A binder for this site on a HAD family hydrolase from Chloroflexota faces a mixed chemical problem. Aspartates cluster near a lysine, arginines and a glutamate lie nearby, and the surrounding loops present aromatic and aliphatic side chains. Covering such a surface displaces water from charged groups, a cost that new interactions must repay.

The target sequence: MNIYFDCDYTLITWDGKLRPKVEDTFRKLKEDGHDIYVWSGVGIRWLEVRRHNLEQYVTDCFHKPLFDYERKMQEFGIDPRPDIIVDDYLEITRFFGGIRITPYVYEKLDDRDMDKVYQFISSVSSNQRPDFTLNS

The starting binder, a 91-residue minibinder: MSLRDLARNHRNPFEFIADFAGAVREAVEEGESPADIVALMLREIARFVRRNRASSYQQYELEKHAPLVARRLGLGGAYLEEVERRARRRQ

This is the structural model for those sequences.
Amino acid sequence: MNIYFDCDYTLITWDGKLRPKVEDTFRKLKEDGHDIYVWSGVGIRWLEVRRHNLEQYVTDCFHKPLFDYERKMQEFGIDPRPDIIVDDYLEITRFFGGIRITPYVYEKLDDRDMDKVYQFISSVSSNQRPDFTLNS
Amino acid sequence: MSLRDLARNHRNPFEFIADFAGAVREAVEEGESPADIVALMLREIARFVRRNRASSYQQYELEKHAPLVARRLGLGGAYLEEVERRARRRQ
């Protein structure tokens, strides 16, 4: 699947500190055959991806649409389309499909919400194996 | 463009974001105090939201932009102090 992660308050704090278990989650998702993308309403965040040594897991980075989602996806050159998104804001997860994660604003070293994200994606992938793809 | 005029001159959140960092940089270069700059940053976001009837999602994402710009321009400490001050006021 093509999995899009929001950057601020999903992967990093207000001051750029990495949420616990992000690398572990990205590694496991890649091992499971998924492609990982990072998108942000404030711009293309390759700098943050590289700062945290995550570039080996991330296929591409995009501007994230904040409105007119289909038109903005074309305008921003977003390809492939997200299969699942991970975001701290509920509305956009309802539009694209995905999981709302608790906002990670301040460092909390015992935060384990990335493990829940992995479990959710794994459960969706299991239900979408060959049976889901047979309608093509 | 002056930070004080930023909300008045933009209708599109992506255009507001594009000019935001430059406007904050100008205020820093003009010698305004860090606390005043941060207060104005947050006020201009709120003004943009009200003037353009920005959705709650747009507001949320614009508010995330403030600490990013603040850190880039040496205002991270002032940003944190202002957020803490506003949180205490609500208690």

All structures and outcomes described here are computed, and no binding has been measured. Each design makes one replacement in the running best and is compared with it.

The first replacement is arginine 71 to leucine, in the binder's fourth helix. The arginine forms a salt bridge with target Glu48, hydrogen-bonds to the Trp14 backbone and rests on Asp15, close to the like charges of Arg45 and Arg51. With this change, the binder is predicted to bind about equally well. Leucine lies against Trp14 and Asp15, so packing and relief from repulsion may offset the lost polar bonds. The starting design remains the running best.

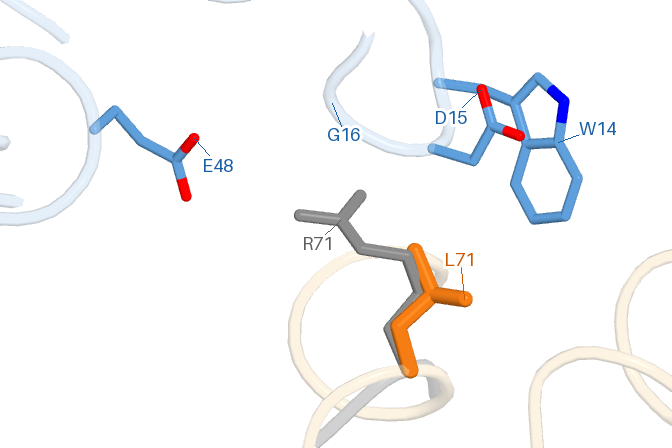
Arginine 71 to leucine near target Trp14, Asp15 and Glu48, with the old side chain gray, the new one orange and target residues blue. In every panel, a dashed line is a polar contact in that particular model; some don't hold up in repeat predictions, and the text doesn't count them.

Arginine 71 to glycine removes the same side chain from beside target Trp14, Asp15 and Glu48. If it is applied, predicted binding goes down. Glycine makes no lasting contact, which suggests that the arginine's interactions can be traded but not simply deleted. Arg71 stays.

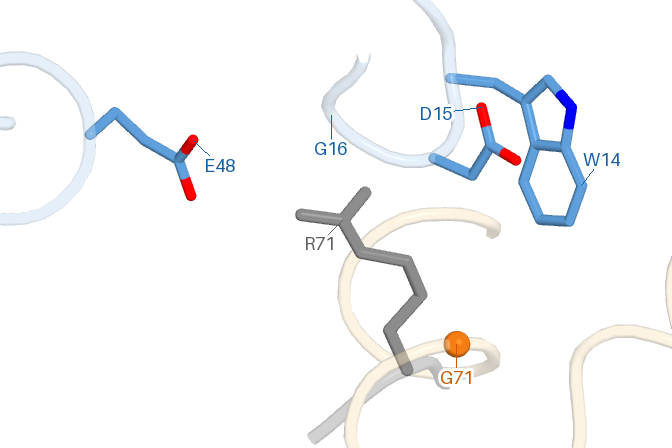
Arginine 71 to glycine, with target Trp14, Asp15, Gly16 and Glu48.

Leucine 68 to valine shortens a fourth-helix residue that only grazes target Val42 and Arg45. I would call it neutral for predicted binding. Valine rests on Val42, and binder Phe14 gains contact with target Pro65, but these additions apparently count for little. Leu68 is retained.

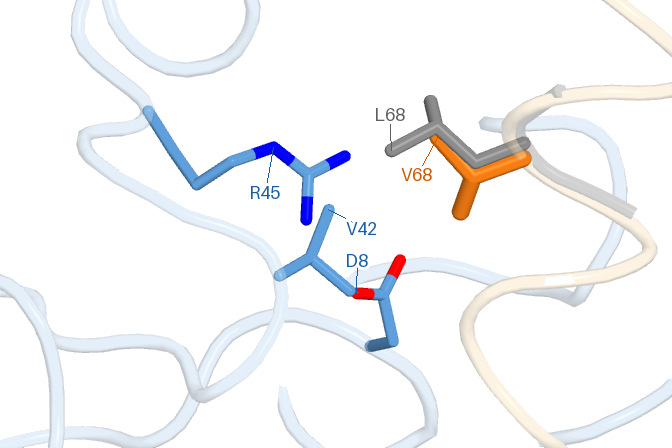
Leucine 68 to valine, with target Asp8, Val42 and Arg45.

Glycine 76 to serine alters a fifth-helix position that just brushes target Trp14. If it is made, the binder is expected to bind better. Serine is equally peripheral, but binder Phe14 now meets target Pro65 and binder Leu68 settles against target Arg45. The local contacts do not explain the gain, although a less flexible backbone might. This design becomes the running best.

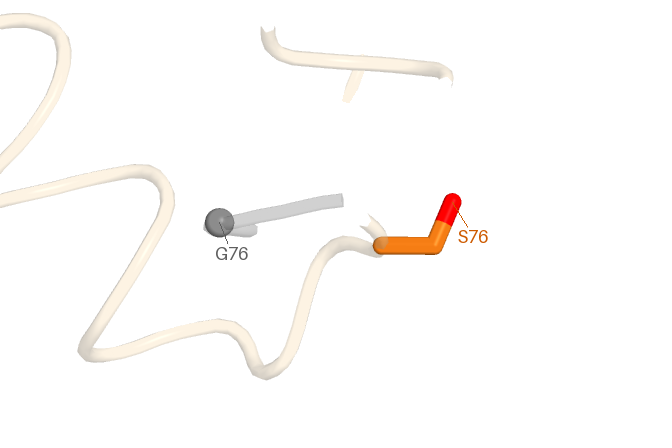
Glycine 76 to serine, with the old binder laid onto the new pose and no target residue near enough to draw.

Lysine 64 to glutamate reverses a charge on the binder's fourth helix. This lysine forms salt bridges with target Asp6 and Asp88, hydrogen-bonds to the Asp8 backbone and lies against Asp8 and Tyr9, near the target's own Lys64. Predicted binding falls sharply, and no reliable complex emerges. A carboxylate among these aspartates probably turns attraction into repulsion, and the lysine stays.

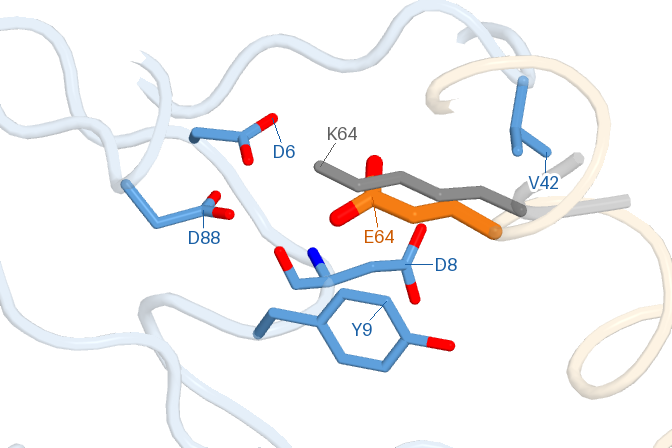
Lysine 64 to glutamate, with target Asp6, Asp8, Tyr9 and Asp88.

Tyrosine 60 to leucine, one helical turn away, replaces a residue that hydrogen-bonds to target Asp88 and presses against Asp88 and Tyr89. In the predictions it is a heavy loser, leaving the binder's placement uncertain. Leucine has neither the hydroxyl nor the flat ring, and either absence could be responsible. Tyr60 is kept.

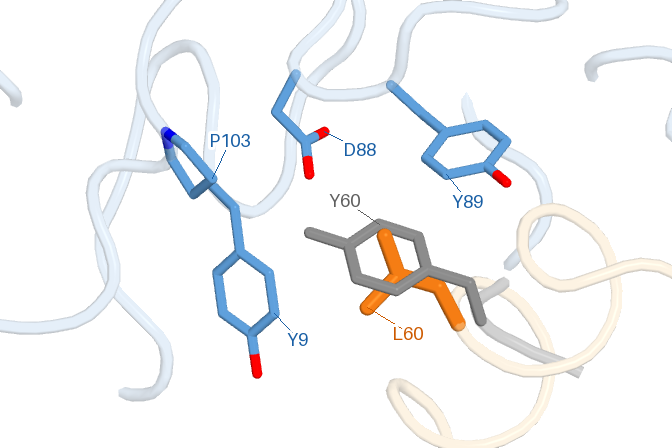
Tyrosine 60 to leucine, with target Tyr9, Asp88, Tyr89 and Pro103.

Leucine 68 to methionine revisits a residue that now lies against both target Val42 and Arg45. With methionine, the binder is predicted to bind worse. The new side chain touches only Val42, but so did valine without penalty in the starting design, so the contacts are an incomplete explanation. The running best is unchanged.

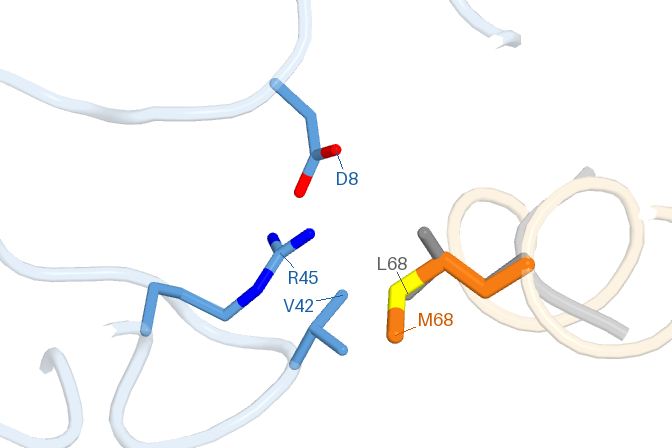
Leucine 68 to methionine, with target Asp8, Val42 and Arg45.

Leucine 75 to lysine puts a charge in the fifth helix, where the leucine makes only glancing contact with target Trp14. If it is applied, computed binding goes far down and the binder finds no dependable position. So marginal a contact cannot readily account for this, and the leucine may instead support the binder's own fold. It is retained.

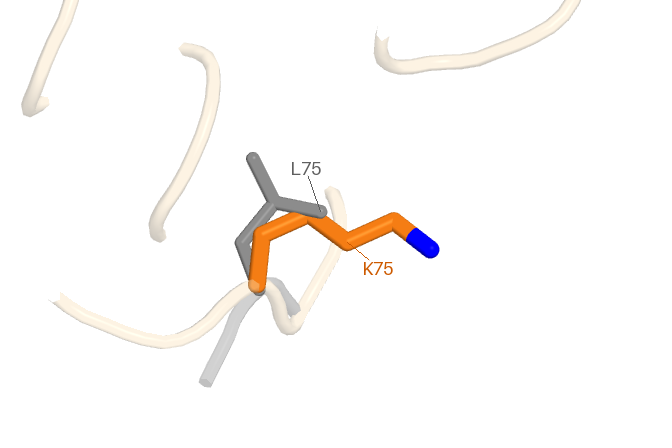
Leucine 75 to lysine, with no target residue close enough to be shown.

Glutamate 61 to aspartate shortens a fourth-helix side chain that forms a salt bridge with target Lys64 and rests on Leu66, despite the nearby acids Asp6, Asp87 and Asp88. I would call it a large predicted loss, with no trustworthy arrangement of the two proteins. Since the charge is preserved, reach or helix stability probably matters. Glu61 stays.

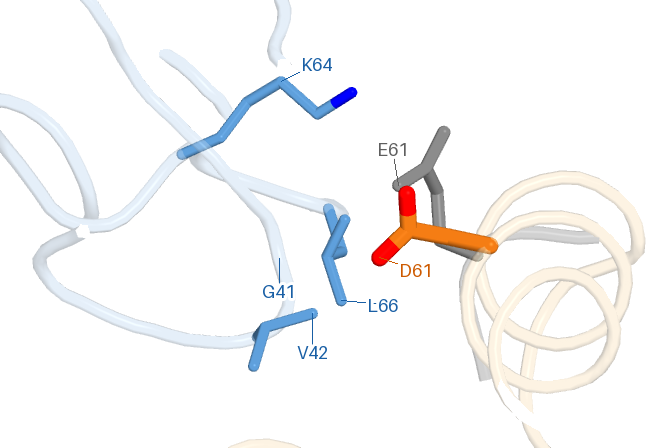
Glutamate 61 to aspartate, with target Gly41, Val42, Lys64 and Leu66.

Glutamate 61 to glutamine keeps the length of the side chain that spans target Leu66 and Lys64 but removes its charge. If it is made, the binder is expected to bind far worse, and its docking is again unresolved. The salt bridge seems to be worth more than relief from the neighboring aspartates. The glutamate remains.

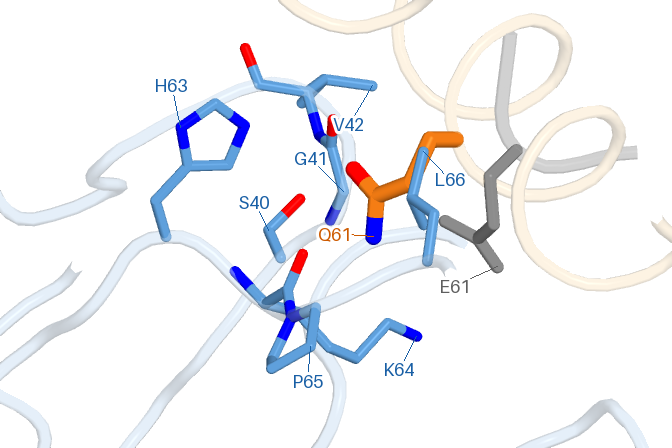
Glutamate 61 to glutamine, with the variant laid onto the earlier design's pose near target Val42, Lys64 and Leu66.

Arginine 71 to glycine now returns in the binder carrying Ser76, where the arginine pairs with target Glu48 and rests on Asp15. Predicted binding drops steeply. Glycine scarcely reaches Trp14, and the contacts of binder Phe14 with target Pro65 and binder Leu68 with target Arg45 disappear. The loss thus appears to spread across the interface, and Arg71 is kept.

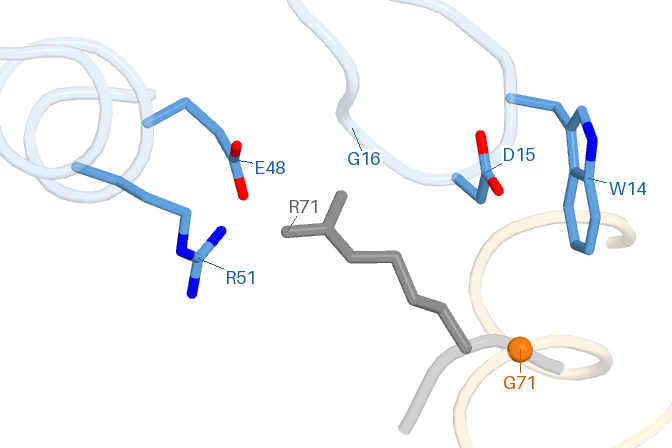
Arginine 71 to glycine, with target Trp14, Asp15, Glu48 and Arg51.

Leucine 68 to tryptophan enlarges the residue lying against target Val42 and Arg45. The predictions make this a neutral replacement. Tryptophan keeps both partners, while binder Gln58 loses touch with target Leu66. There seems to be room for bulk here but no reward for it, so the running best stands.

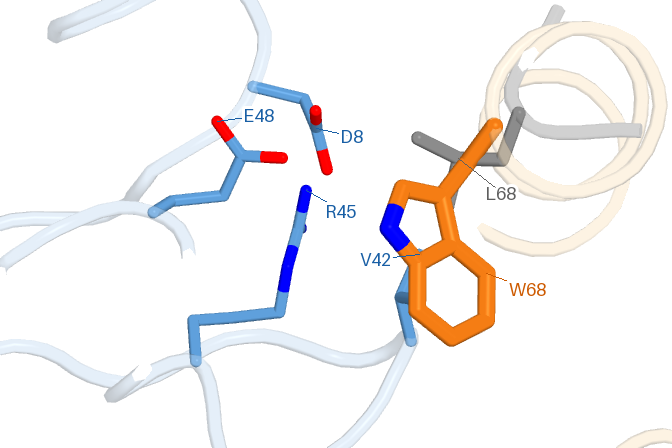
Leucine 68 to tryptophan, with target Asp8, Val42, Arg45 and Glu48.

Leucine 68 to asparagine offers a polar amide in place of the same nonpolar contact with target Val42 and Arg45. With it, the binder is predicted to bind better. Asparagine hydrogen-bonds to target Asp8 and Arg45. Elsewhere, binder Ile17 meets target Val42 and binder Arg71 regains its bond to the target's Trp14 backbone. An amide both donates and accepts hydrogen bonds, which probably suits these charged neighbors better than any of the hydrophobic residues tried. This design is the new running best.

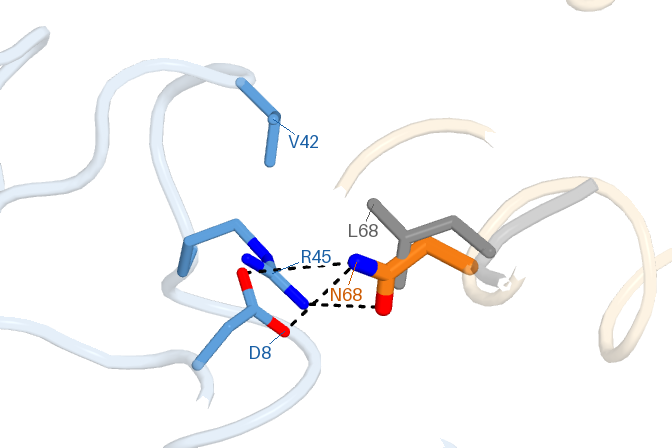
Leucine 68 to asparagine, with target Asp8, Val42 and Arg45.

Glutamate 61 to arginine places a positive charge where the binder pairs with target Lys64, close to Asp6, Asp87 and Asp88. If it is applied, expected binding goes down greatly, and no credible complex is obtained. Together with aspartate and glutamine, this suggests that the position needs both a negative charge and the length to deliver it to the lysine. Glu61 is retained.

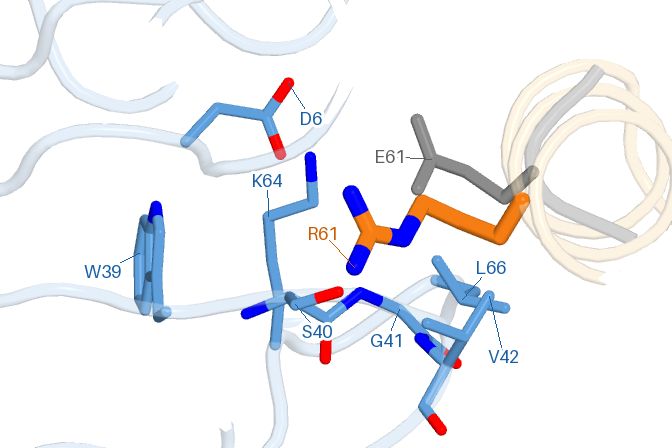
Glutamate 61 to arginine, with the variant laid onto the earlier design's pose near target Asp6, Lys64 and Leu66.

Arginine 71 to histidine substitutes a compact ring for the side chain engaging target Glu48, Asp15 and the Trp14 backbone. I would call it a major loser for predicted binding. Histidine rests on Asp15 and hydrogen-bonds to its backbone, but it neither reaches Glu48 nor packs against Trp14 as leucine did, which may explain the deficit. The arginine stays.

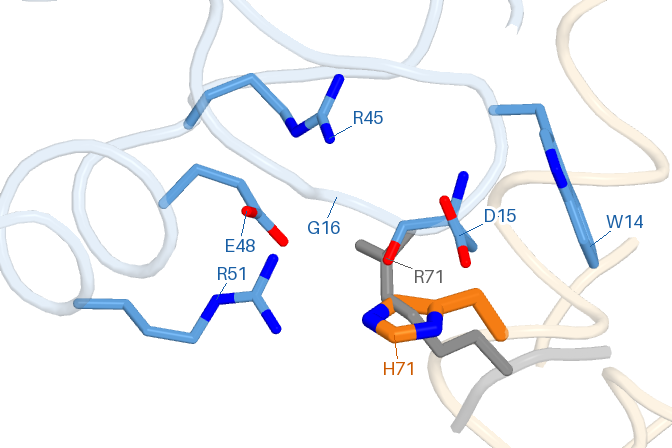
Arginine 71 to histidine, with target Trp14, Asp15, Arg45 and Glu48.

Lysine 64 to arginine preserves the binder's positive charge beside target Asp6, Asp8, Tyr9 and Asp88. If it is made, the binder is predicted to bind much worse, with no well-defined binding position. Charge alone is apparently insufficient, and the broad guanidinium group may not fit where lysine's small ammonium group does. The running best keeps its lysine.

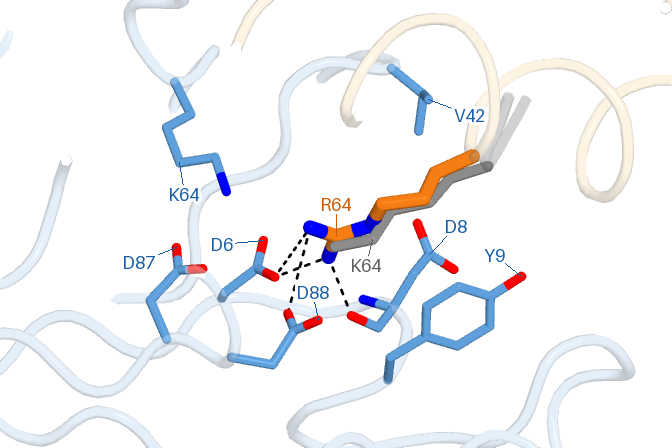
Lysine 64 to arginine, with target Asp6, Asp8, Asp87 and Asp88.

Proline 67 to isoleucine changes a fourth-helix residue that sits against target Trp14. Computed binding falls a long way. Isoleucine still touches Trp14, but binder Arg71 loses its backbone hydrogen bond there and binder Ile17 leaves target Val42. Proline may therefore shape the helix in a way that positions other residues, and it is retained.

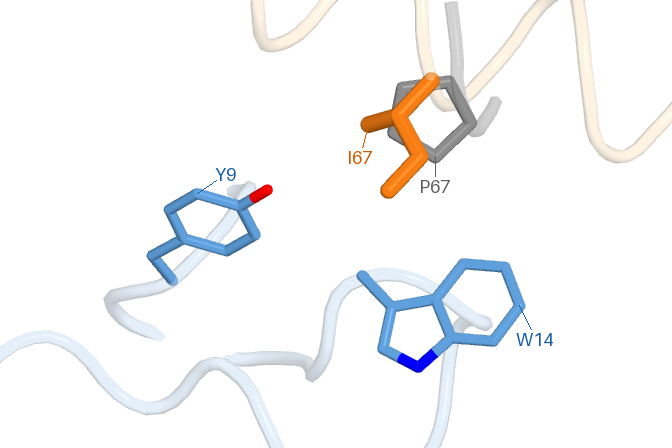
Proline 67 to isoleucine, with target Tyr9 and Trp14.

Arginine 71 to tyrosine brings a larger aromatic ring to the position linking target Trp14, Asp15 and Glu48. In the predictions it loses by a wide margin. Tyrosine keeps only the contact with Asp15. Like histidine, it seems to surrender the arginine's bonds without gaining leucine's packing on Trp14, so Arg71 remains.

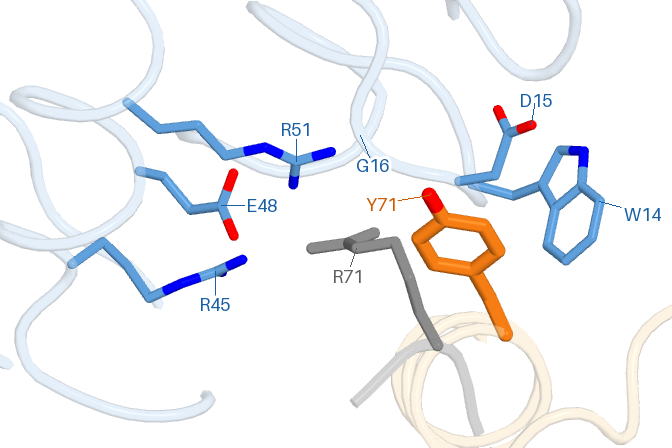
Arginine 71 to tyrosine, with target Trp14, Asp15, Glu48 and Arg51.

Phenylalanine 14 to aspartate, in the binder's second helix, replaces a ring lying against target His63, Leu66, Phe67, Lys72 and Phe76. With this change, the binder is expected to bind better. Aspartate gives up that packing for a salt bridge with Lys72. Binder Tyr57 and Gln58 gain hydrogen bonds to the backbone of target Pro65 and Leu66, respectively, while Tyr57 loses its bond to target Lys64 and binder Ile17 leaves target Val42. The charge pair and a closer fit along this loop plausibly outweigh the losses, and the replacement is carried forward.

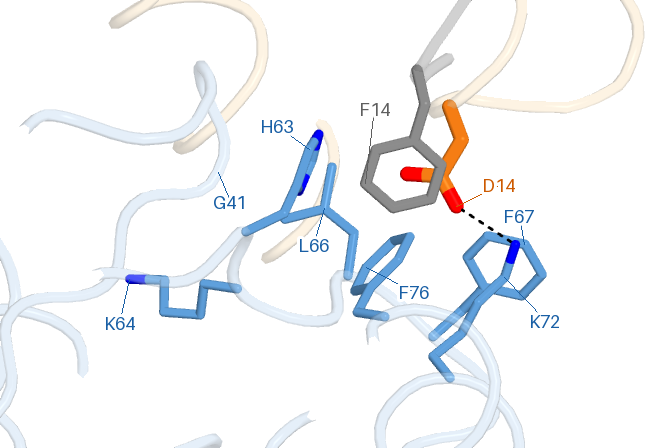
Phenylalanine 14 to aspartate, with target His63, Leu66, Phe67, Lys72 and Phe76.

The best design overall thus combines glycine 76 to serine, leucine 68 to asparagine and phenylalanine 14 to aspartate. It is predicted to bind far better than the starting design, through a confidently modelled interface.

Its sequence: MSLRDLARNHRNPDEFIADFAGAVREAVEEGESPADIVALMLREIARFVRRNRASSYQQYELEKHAPNVARRLGLSGAYLEEVERRARRRQ

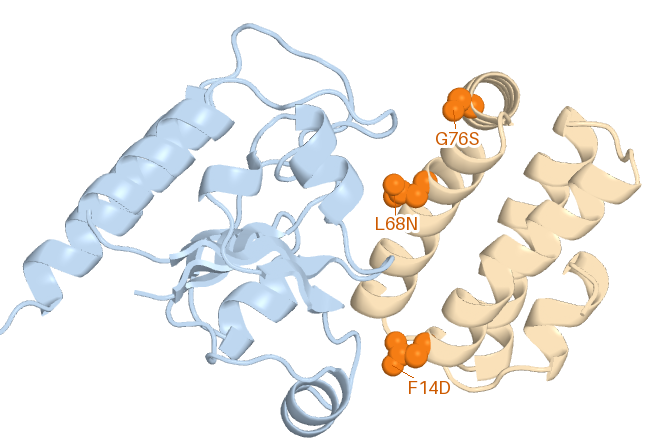
The whole final complex, with the target pale blue, the binder pale orange and the side chains that differ from the start as orange spheres.

For this target, the predictions favor a binder whose fourth helix matches the charged center precisely. It needs lysine at position 64 for target Asp6 and Asp88, glutamate at 61 for target Lys64, and tyrosine at 60 for target Asp88 and Tyr89. Farther out, they favor an amide at 68 for target Asp8 and Arg45, and an aspartate at 14 for target Lys72. Arginine suits position 71, with leucine a comparable alternative tested only in the starting design. Around target Trp14, the preferred binder residues are Pro67, Leu75 and Ser76, possibly for their effects on the binder's shape. Binder Tyr57, Tyr79 and Leu80 also contribute packing, although they are never varied.

The predictions argue against even conservative replacements at binder positions 61 and 64, and against leucine at 60, isoleucine at 67, methionine at 68, lysine at 75, and glycine or the tested aromatic rings at 71. At positions 14 and 68, they favor a well-placed polar partner over hydrophobic bulk.